Designing a minibinder against a DOMON-like protein

The target was a DOMON-like domain-containing protein from Sphingomonadales, and the sequence used may represent just one of its domains. The binding site spanned several β-strands and their neighbouring loops.

Target sequence: MTASRDKPVRGIIGGKMTAEYNPGTQILHAHPASPARRIDRVECALSSRDDGIRTLRYAVHGDIAALVVPEQAAPERTDELWKTICFELFVRAGEGEAYQEFNLSPSSHWAAYGFDGYRSGMHDLRVNMPPMITCNRGESLLELTAQVDLSCLPKDIGWRISLSAVMEEVDGTKSYWALAHPPGKPDFHHPACFVLELPAA

Starting minibinder, 79 residues: NKKEKKILKELFKEFAKIFKEFKKKKKGGKINFAEKEKVKLKFYRLLKKFMKKYKASEEEGEKYYKKFYKIFQELMKAQ

Predicted structure:
């Protein structure tokens, strides 16, 4: 019997990763300097790889009527999505400082950026397919699910992932949720946020 | 053009198969989120397969994506 394991199975069996590797549901934590009022919990699940496609499911538990949820619109690449409720995926492939950021709105608006290093060299990231977003709004649960084609990113190399969300409540309260928060103000781009490891596919 | 019309015809044919499967799920009046997600993933794979097969430009791919996403949204509303 192996030592206790409280994390998802990490797939290094026989020297290769399988499509069934699943890191499980990740809990996002509100930044302590910006507490939420009507949000109890924010989670994100990232699926196993499927031909370069990953499915992200963000789940927000709380009083959903108290949130400023962008209305569904036609999908468009749009900047500054963080000004409203926005879900984010960051990927750093390999050991360099370069990373990518995907922003996903309940409106179906999206953005993708590449960075040469921490907040530097920002440019629009060319993607093979726009993210496909759906959002299900209940009374106590808001679910955003996105298919994201990551085949434009390096393959056969390990990735480090950051997951985050910007939340906005109708009373003007904003909160910032992430896997990890560095000291100081909220900063989703900080290298310390990239705590989720995905082994080479 | 002729190439684009051929691609769209093939894509609509495959989409109709996905749509037929989705209609089966409407039995009982409501579609749960997991079933909706399965249809969405099949649609996304289909589009990706077609972009690759026909070497669609980024602009062409976005055009097809928007058209079929609108159809998908209308399908989801019909529940």
């Amino acid at each position: 019997m192996t030592a206790s394991r409280d994390k998802p199975v990490r797939g290094i069996i026989g020297g290769k990763m399988t499509a069934e590797y699943n890191p499980g549901t990740q809990i996002l934590h509100a930044h302590p300097a910006s507490p939420a009022r009507r949000i109890d919990r924010v989670e994100c699940a990232l699926s196993s790889r499927d031909d370069g496609i990953r499915t992200l499911r963000y789940a927000v538990h709380g009083d959903i009527a108290a949130l400023v949820v962008p209305e569904q619109a036609a999908p468009e690449r749009t900047d500054e999505l963080w000004k409203t409720i926005c879900f984010e995926l960051f990927v750093r492939a390999g050991e360099g400082e370069a990373y990518q950021e995907f922003n996903l709105s309940p409106s179906s608006h999206w953005a993708a950026y590449g960075f040469d290093g921490y907040r530097s060299g920002m440019h629009d990231l060319r993607v093979n397919m726009p993210p496909m977003i759906t959002c299900n709004r209940g009374e106590s649960l808001l679910e955003l699910t996105a298919q994201v084609d990551l085949s434009c990113l390096p393959k056969d190399i390990g990735w480090r992932i950051s997951l985050s969300a910007v939340m906005e409540e109708v009373d003007g309260t904003k909160s910032y949720w992430a896997l990890a928060h560095p000291p100081g103000k909220p900063d989703f781009h900080h290298p310390a946020c990239f705590v989720l490891e995905l082994p080479a596919a | 053009n002729k190439k684009e019309k051929k691609i769209l015809k093939e894509l609509f044919k495959e989409f109709a198969k996905i749509f037929k499967e989705f209609k089966k799920k409407k039995k009982g009046g409501k579609i749960n989120f997991a079933e909706k997600e399965k249809v969405k993933l099949k649609f996304y794979r289909l589009l990706k397969k077609f972009m690759k097969k026909y070497k669609a430009s980024e602009e062409e791919g976005e055009k097809y994506y928007k058209k079929f996403y609108k159809i998908f949204q209308e399908l989801m509303k019909a529940q």

All structures and binding effects here were computed rather than measured, so they could be mistaken.

The binder began with its second helix lying across the target's strands, near Thr134, Thr145 and Gln147, and its third helix beside the target's Pro75 and Pro130. Both helices touched target Met132. Each step applied several mutations to the current lead, the best binder so far, which at first was the starting design.

Step 1. In this binder, Tyr44→Ile/Met51→Ile/Tyr65→Asp was predicted to reduce binding greatly. No reliable pose emerged. Tyr44, on helix 2, had lain among target Ile53, Met129 and Met132 and hydrogen-bonded to the backbone of target Pro130 and Asp149. Met51 had touched target Met129, and Tyr65, on helix 3, had covered the target's Pro75 and Pro130. Losing both rings and putting a charge beside nonpolar groups probably cost too much. The starting design remained the lead.

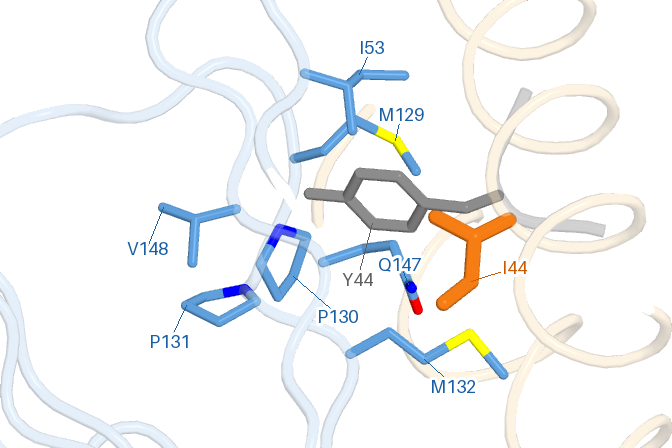
Tyr44→Ile, overlaid on the earlier pose near target Ile53, Met129 and Met132, with the old side chain gray, the new one orange and target residues blue. Here and below, any dashes link polar atoms that lie close in one sampled model; the text follows the consensus of the predictions, so the two can differ.

Step 2. With Glu37→Lys/Tyr44→Gln/Leu47→Ala, modelled binding weakened sharply, and the mutations were dropped. The binder could not be placed with confidence. Glu37 had hydrogen-bonded to target Thr134, while Leu47 had joined Tyr44 against target Met129. Glutamine can form hydrogen bonds but lacks tyrosine's broad face, and alanine is short, so poorer coverage of the methionine was one plausible cause. The charge reversal at 37 was another.

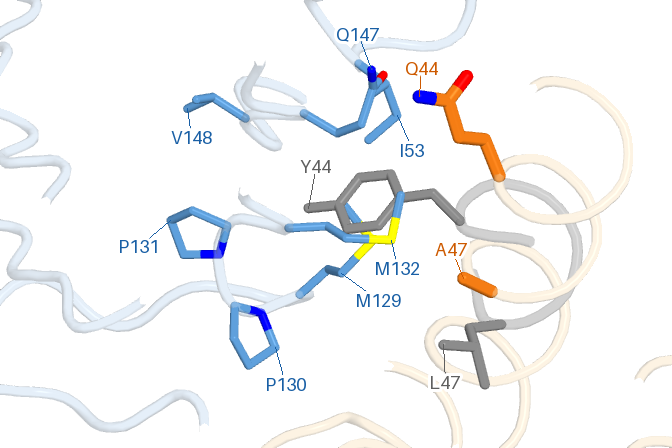
Tyr44→Gln/Leu47→Ala, with target Ile53, Met129, Pro130 and Met132.

Step 3. Given Phe33→Gln/Leu47→Arg/Lys48→Gln, affinity for the target was expected to fall steeply. There was no dependable pose, and the lead stood. These mutations spanned helix 2, removing the ring that rested on target Asn136, Glu143 and Thr145, the leucine against target Met129, and the positive charge paired with target Asp149. Any of these losses could have mattered.

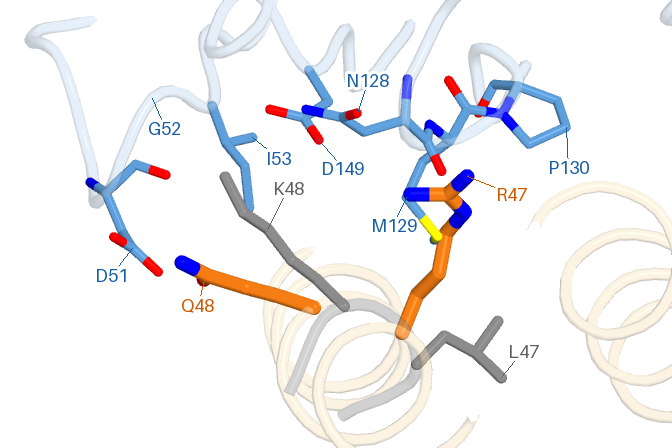
Leu47→Arg/Lys48→Gln, overlaid on the earlier pose beside target Asp51, Met129 and Asp149.

Step 4. Lys40→Leu/Glu62→Val/Tyr65→Phe greatly reduced predicted binding and was discarded. No convincing complex formed in the model. Lys40 had hydrogen-bonded to target Thr134, Gln147 and nearby strand backbone, and Tyr65 to the backbone of target Pro131. Neither replacement side chain could do this. Removing the charge of Glu62 from beside target Glu76 might have eased repulsion, but any benefit was hidden.

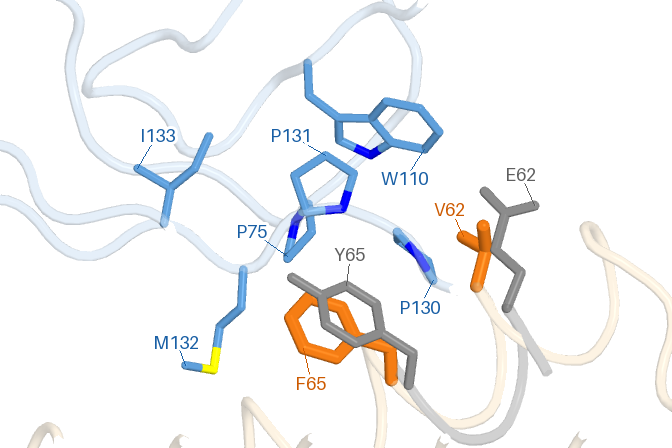
Glu62→Val/Tyr65→Phe, with target Pro75, Pro130, Pro131 and Met132.

Step 5. With Lys40→Val/Tyr69→Met/Phe72→Tyr, predicted binding weakened, so the lead was unchanged. Val40 still touched target Met132 and Thr134 but had none of lysine's hydrogen bonds. On helix 3, Met69 kept contact with target Pro75 and Met132 while losing tyrosine's bonds to target Ser108 and Ile133. Tyr72 left target Met132 and only grazed Thr134. A new salt bridge from Glu37 to target Arg57 apparently did not compensate.

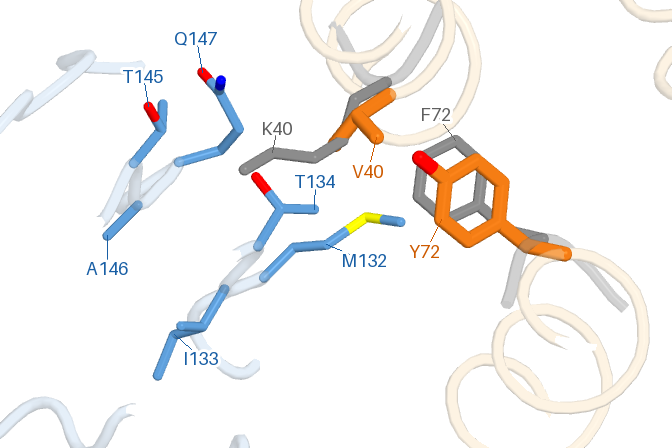
Lys40→Val/Phe72→Tyr, with target Met132, Thr134, Thr145 and Gln147.

Step 6. Under Leu41→Phe/Glu58→Phe/Tyr65→Val, affinity was expected to stay about the same, and the lead was retained. Phe41 met target Gln147 as leucine had. Phe58 traded contact with target Arg126 for a nonpolar patch of Trp110, Val127, Met129 and Pro130. The smaller Val65 touched target Met129 and Pro130 but no longer reached Pro75, Pro131 or Met132. Gains and losses may have cancelled, though tyrosine was evidently not indispensable at 65.

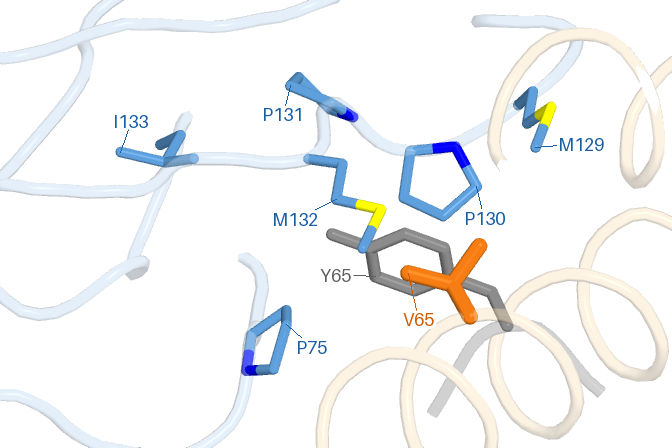
Tyr65→Val, with target Pro75, Met129, Pro130 and Met132.

Step 7. In this binder, Lys36→Leu/Tyr44→Lys/Lys48→Arg cut predicted binding severely and was rejected. The pose was uncertain. Lys36 had made no lasting contact, and arginine preserved the charge that faced target Asp149. That left Tyr44 as the likeliest culprit, since a charged, flexible lysine is a poor substitute for a ring between methionines, although it was not changed alone.

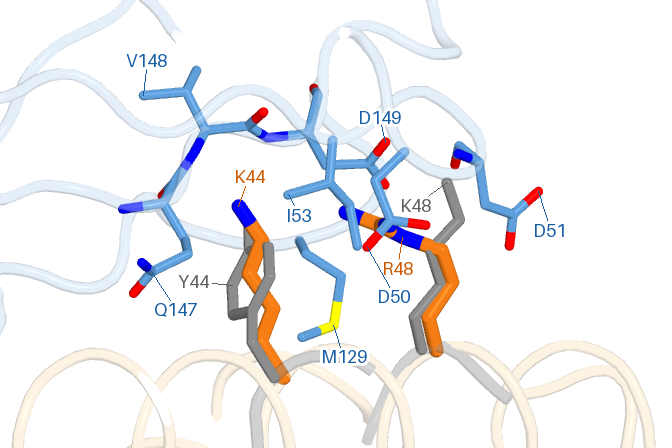
Tyr44→Lys/Lys48→Arg, overlaid on the earlier pose near target Ile53, Met129 and Asp149.

Step 8. With Glu37→Asp/Lys40→Arg/Tyr69→Leu, modelled binding became much weaker, and the lead stayed. The shorter Asp37 lost the hydrogen bond to target Thr134 and merely brushed Arg57 and Thr145. Arg40 kept a bond to target Thr134 but none to the strand backbone. Leu69 touched only target Pro75, and Phe33 came away from target Glu143. Conserving charge at 37 and 40 had not conserved the fit.

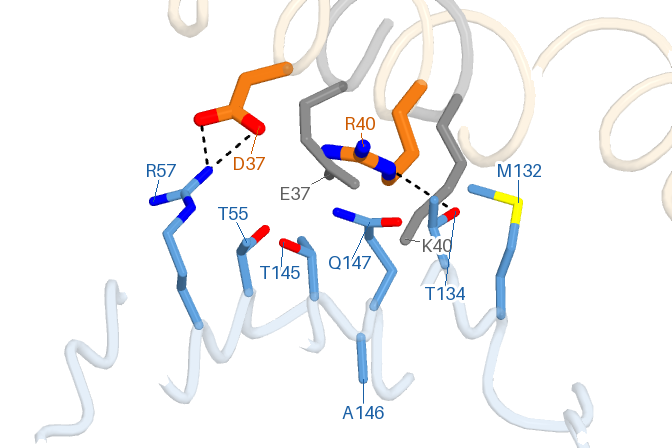
Glu37→Asp/Lys40→Arg, with target Arg57, Met132, Thr134 and Thr145.

Step 9. Given Lys36→Gln/Gly61→Lys/Tyr69→Trp, affinity was expected to increase, and this variant became the current lead. Trp69 spread its larger ring along the target loop from Gln72 to Pro75, although tyrosine's hydrogen bonds were lost and Phe72 left target Met132. Lys61 reached the backbone of target Asn128 with a hydrogen bond, where glycine had offered nothing. Replacing glycine may also have steadied helix 3. Gln36 made no lasting contact, so the helix 3 mutations were the likelier contributors.

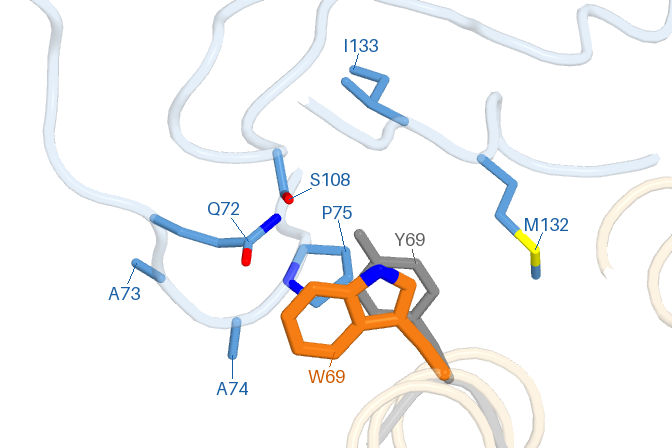
Tyr69→Trp, with target Gln72, Ala73, Ala74, Pro75 and Ser108.

Step 10. Glu37→Phe/Glu58→Gln/Lys61→Ala was predicted to reduce binding drastically and was not kept. No trustworthy pose was found. Phe37 put a bulky ring where glutamate had met the target's polar Thr134 and Thr145, and Ala61 could not reach the backbone of target Asn128 as lysine had. Glu58 had already been replaced in step 6 without overall harm, which cast more suspicion on the other mutations.

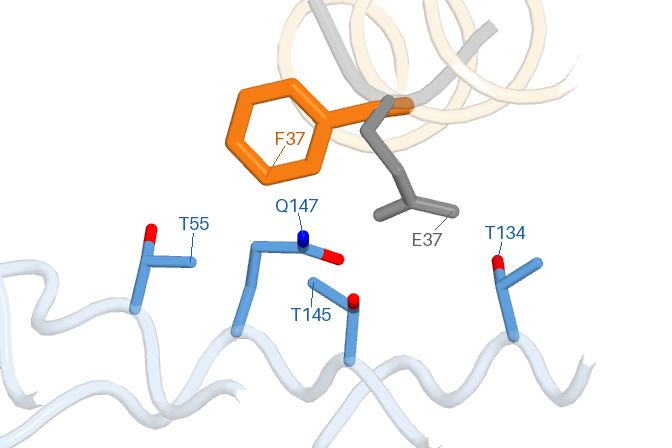
Glu37→Phe, with target Thr55, Thr134, Thr145 and Gln147.

Step 11. With Phe33→His/Lys40→Phe/Leu41→Tyr, predicted binding fell away sharply, leaving the lead in place. The model settled on no clear pose. Histidine offered a smaller, more polar ring to the target strand around Cys135 and Asn136. Aromatic rings at 40 and 41 may have crowded target Thr134 and Gln147, and Phe40 could not replace lysine's hydrogen bonds.

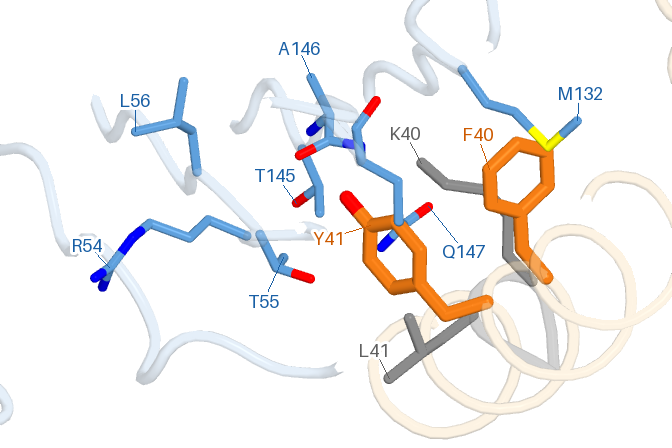
Lys40→Phe/Leu41→Tyr, overlaid on the earlier pose near target Thr55, Met132, Thr145 and Gln147.

Step 12. Under Lys40→Gln/Leu41→Ala/Tyr65→Met, affinity was expected to rise, and all three mutations passed into a new lead. Gln40 kept hydrogen bonds to target Thr134 and the Met132 backbone without carrying a charge, and it also rested against target Gln147, which Ala41 now hardly touched. Met65 retained tyrosine's contacts with target Pro75, Pro130 and Met132, minus its hydrogen bond. Tyr44 gained contact with target Pro131, and Glu37 with target Thr55. Slimmer side chains may have let the helices seat better, but several polar contacts were lost, and the contacts alone did not settle the cause.

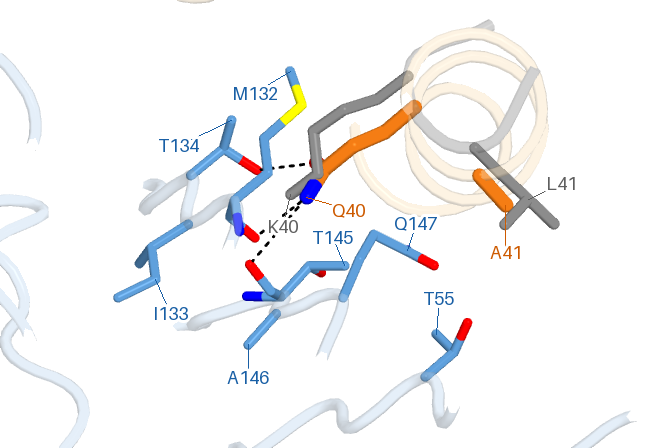
Lys40→Gln/Leu41→Ala, with target Met132, Thr134, Thr145 and Gln147.

Step 13. In this binder, Arg45→Lys/Ile71→Lys/Phe72→Tyr left predicted binding essentially unaltered and was not adopted. Arg45 had paired with target Asp51 while lying near the like-charged target Arg49. Lys45 paired with target Asp50 instead, and Lys48 took up target Asp51, suggesting that these charged partners were interchangeable. Position 71 stayed off the interface, and Tyr72 touched target Met132 and Thr134 as the lead's phenylalanine did.

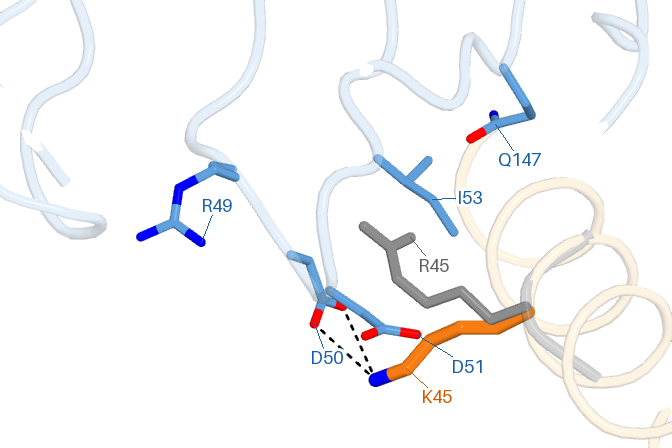
Arg45→Lys, with target Arg49, Asp50, Asp51 and Ile53.

Step 14. With Phe33→Leu/Gln36→Ser/Phe72→Arg, modelled binding weakened, and the lead held. Leu33 kept none of phenylalanine's contacts across the target strands, and Ser36 gave up a faint touch on target Thr134. Arg72 hydrogen-bonded to target Thr134 and the Ile133 backbone but left Met132, as did Gln40. The new polar contacts, even with Phe68 now touching target Met132, seemed not to repay the loss of aromatic packing.

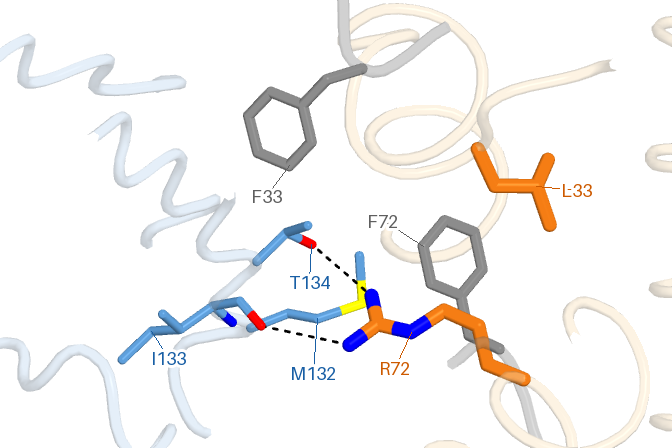
Phe33→Leu/Phe72→Arg, with the old binder overlaid on the new pose, beside target Met132, Ile133 and Thr134.

Step 15. Given Gln40→Phe/Lys66→Glu/Phe72→Tyr, affinity was expected to drop heavily, and the variant was set aside. It had no credible pose. Tyr72 had been tolerated in step 13, pointing to the other mutations. Phe40 again put a ring in the polar spot by target Thr134. Glu66 reversed a charge next to target Pro75, and may have repelled target Glu76, the salt-bridge partner of Lys66 in the starting design.

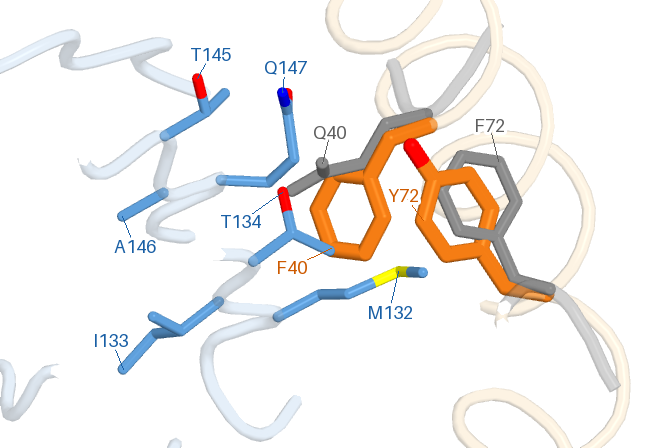
Gln40→Phe/Phe72→Tyr, overlaid on the earlier pose near target Met132, Thr134 and Gln147.

Step 16. Phe33→Met/Arg45→His/Leu47→Lys greatly reduced predicted binding, so the lead was kept. The binder's placement was unresolved. Methionine lacked the flat face that Phe33 laid across the target strands, and Lys47 brought a charge to target Met129. Histidine, mostly neutral, was also unlikely to sustain the salt bridge to target Asp51. Their separate effects could not be distinguished.

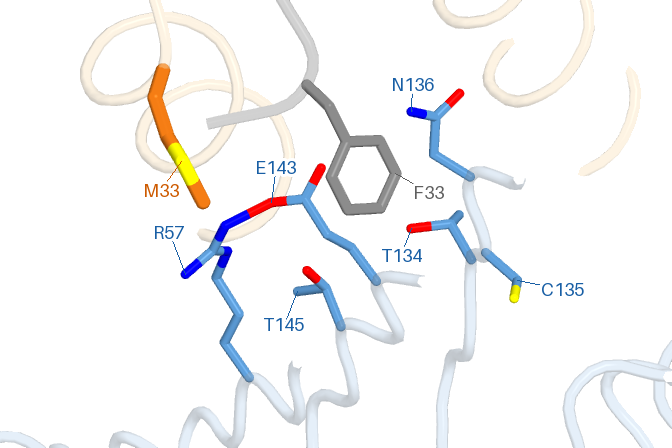
Phe33→Met, overlaid on the earlier pose near target Thr134, Cys135, Asn136, Glu143 and Thr145.

Step 17. With Met65→Glu/Lys66→Asp/Phe72→Gln, computed binding deteriorated badly, and nothing was carried forward. No firm pose was obtained. The original side chains had covered the target's Pro75, Pro130, Met132 and Thr134. Making this face of helix 3 acidic and polar probably stripped away nonpolar packing while bringing negative charge toward target Glu76.

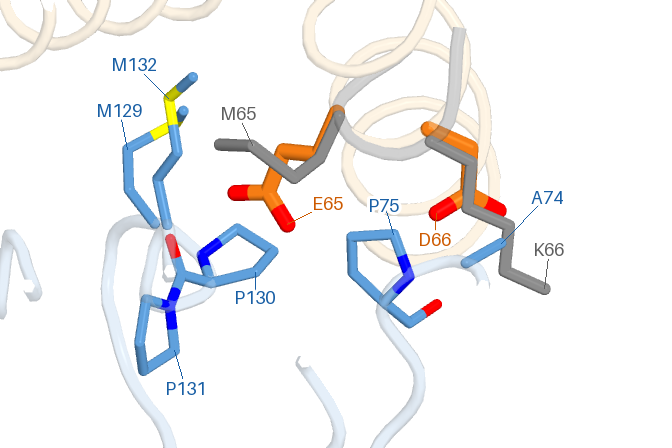
Met65→Glu/Lys66→Asp, overlaid on the earlier pose near target Pro75, Pro130 and Met132.

Step 18. Under Glu37→Gln/Gln40→Ile/Lys61→Arg, affinity was expected to stay put, and the lead was not replaced. Ile40 only rested against target Thr134, but Gln37 now hydrogen-bonded to that threonine, perhaps making up for the bonds lost at 40. Arg61 preserved the bond to the target Asn128 backbone. Neither a charge at 37 nor a polar group at 40 was therefore strictly required in this combination.

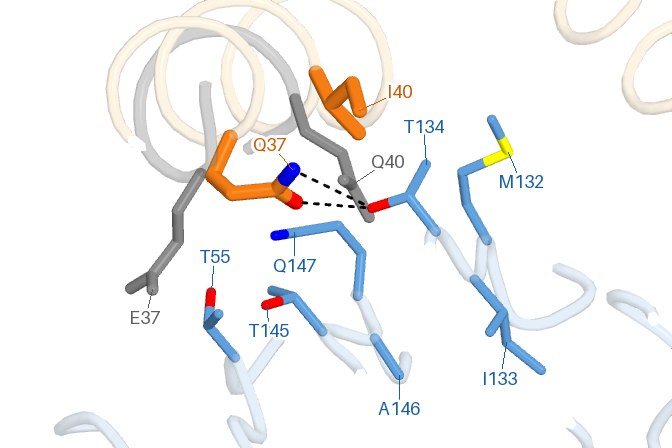
Glu37→Gln/Gln40→Ile, with target Thr55, Met132, Thr134 and Thr145.

The best design overall was the lead from step 12, carrying Lys36→Gln/Lys40→Gln/Leu41→Ala/Gly61→Lys/Tyr65→Met/Tyr69→Trp. It was predicted to bind far better than the starting design, with a confidently modelled interface.

Final sequence: NKKEKKILKELFKEFAKIFKEFKKKKKGGKINFAEQEKVQAKFYRLLKKFMKKYKASEEEKEKYMKKFWKIFQELMKAQ

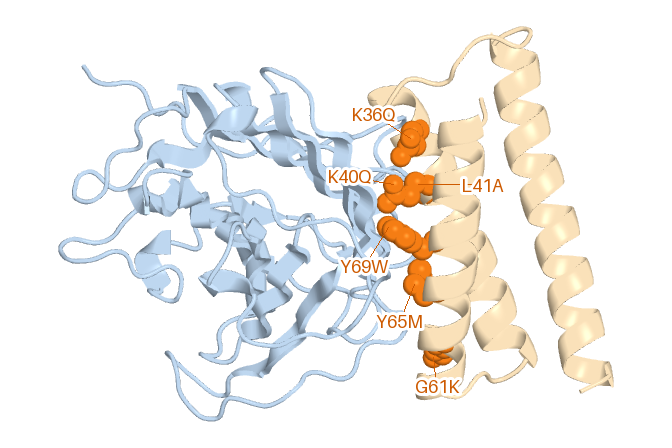
The whole final complex, with the target pale blue, the binder pale orange and the side chains that differ from the start as orange spheres.

Because mutations came in groups, the preferences at individual positions remained inferences. On helix 2, the predictions favored Phe33 lying across the target strands, Tyr44 among target Ile53, Met129 and Met132 with hydrogen bonds to the loop backbone, and Leu47 against target Met129. Lys48 supplied a positive charge for target Asp149. Every variant that replaced one of these residues fared worse. Near target Thr134, the predictions favored glutamate or glutamine at 37 and glutamine at 40, with alanine sufficient at 41. Either arginine or lysine at 45 could serve the target's nearby aspartates.

On helix 3, they favored a long, basic side chain at 61 to reach the target Asn128 backbone, methionine at 65 against the target's prolines, and an aromatic ring at 72 over target Met132. Tryptophan suited 69, where in the final model it lay along the target's Gln72–Pro75 loop and also hydrogen-bonded to target Ser108 and the Ile133 backbone. The changes to avoid, on these predictions, were loss of the rings at 33, 44, 69 or 72, a ring at 37 or 40, a positive charge at 47, and acidic side chains at 65 or 66.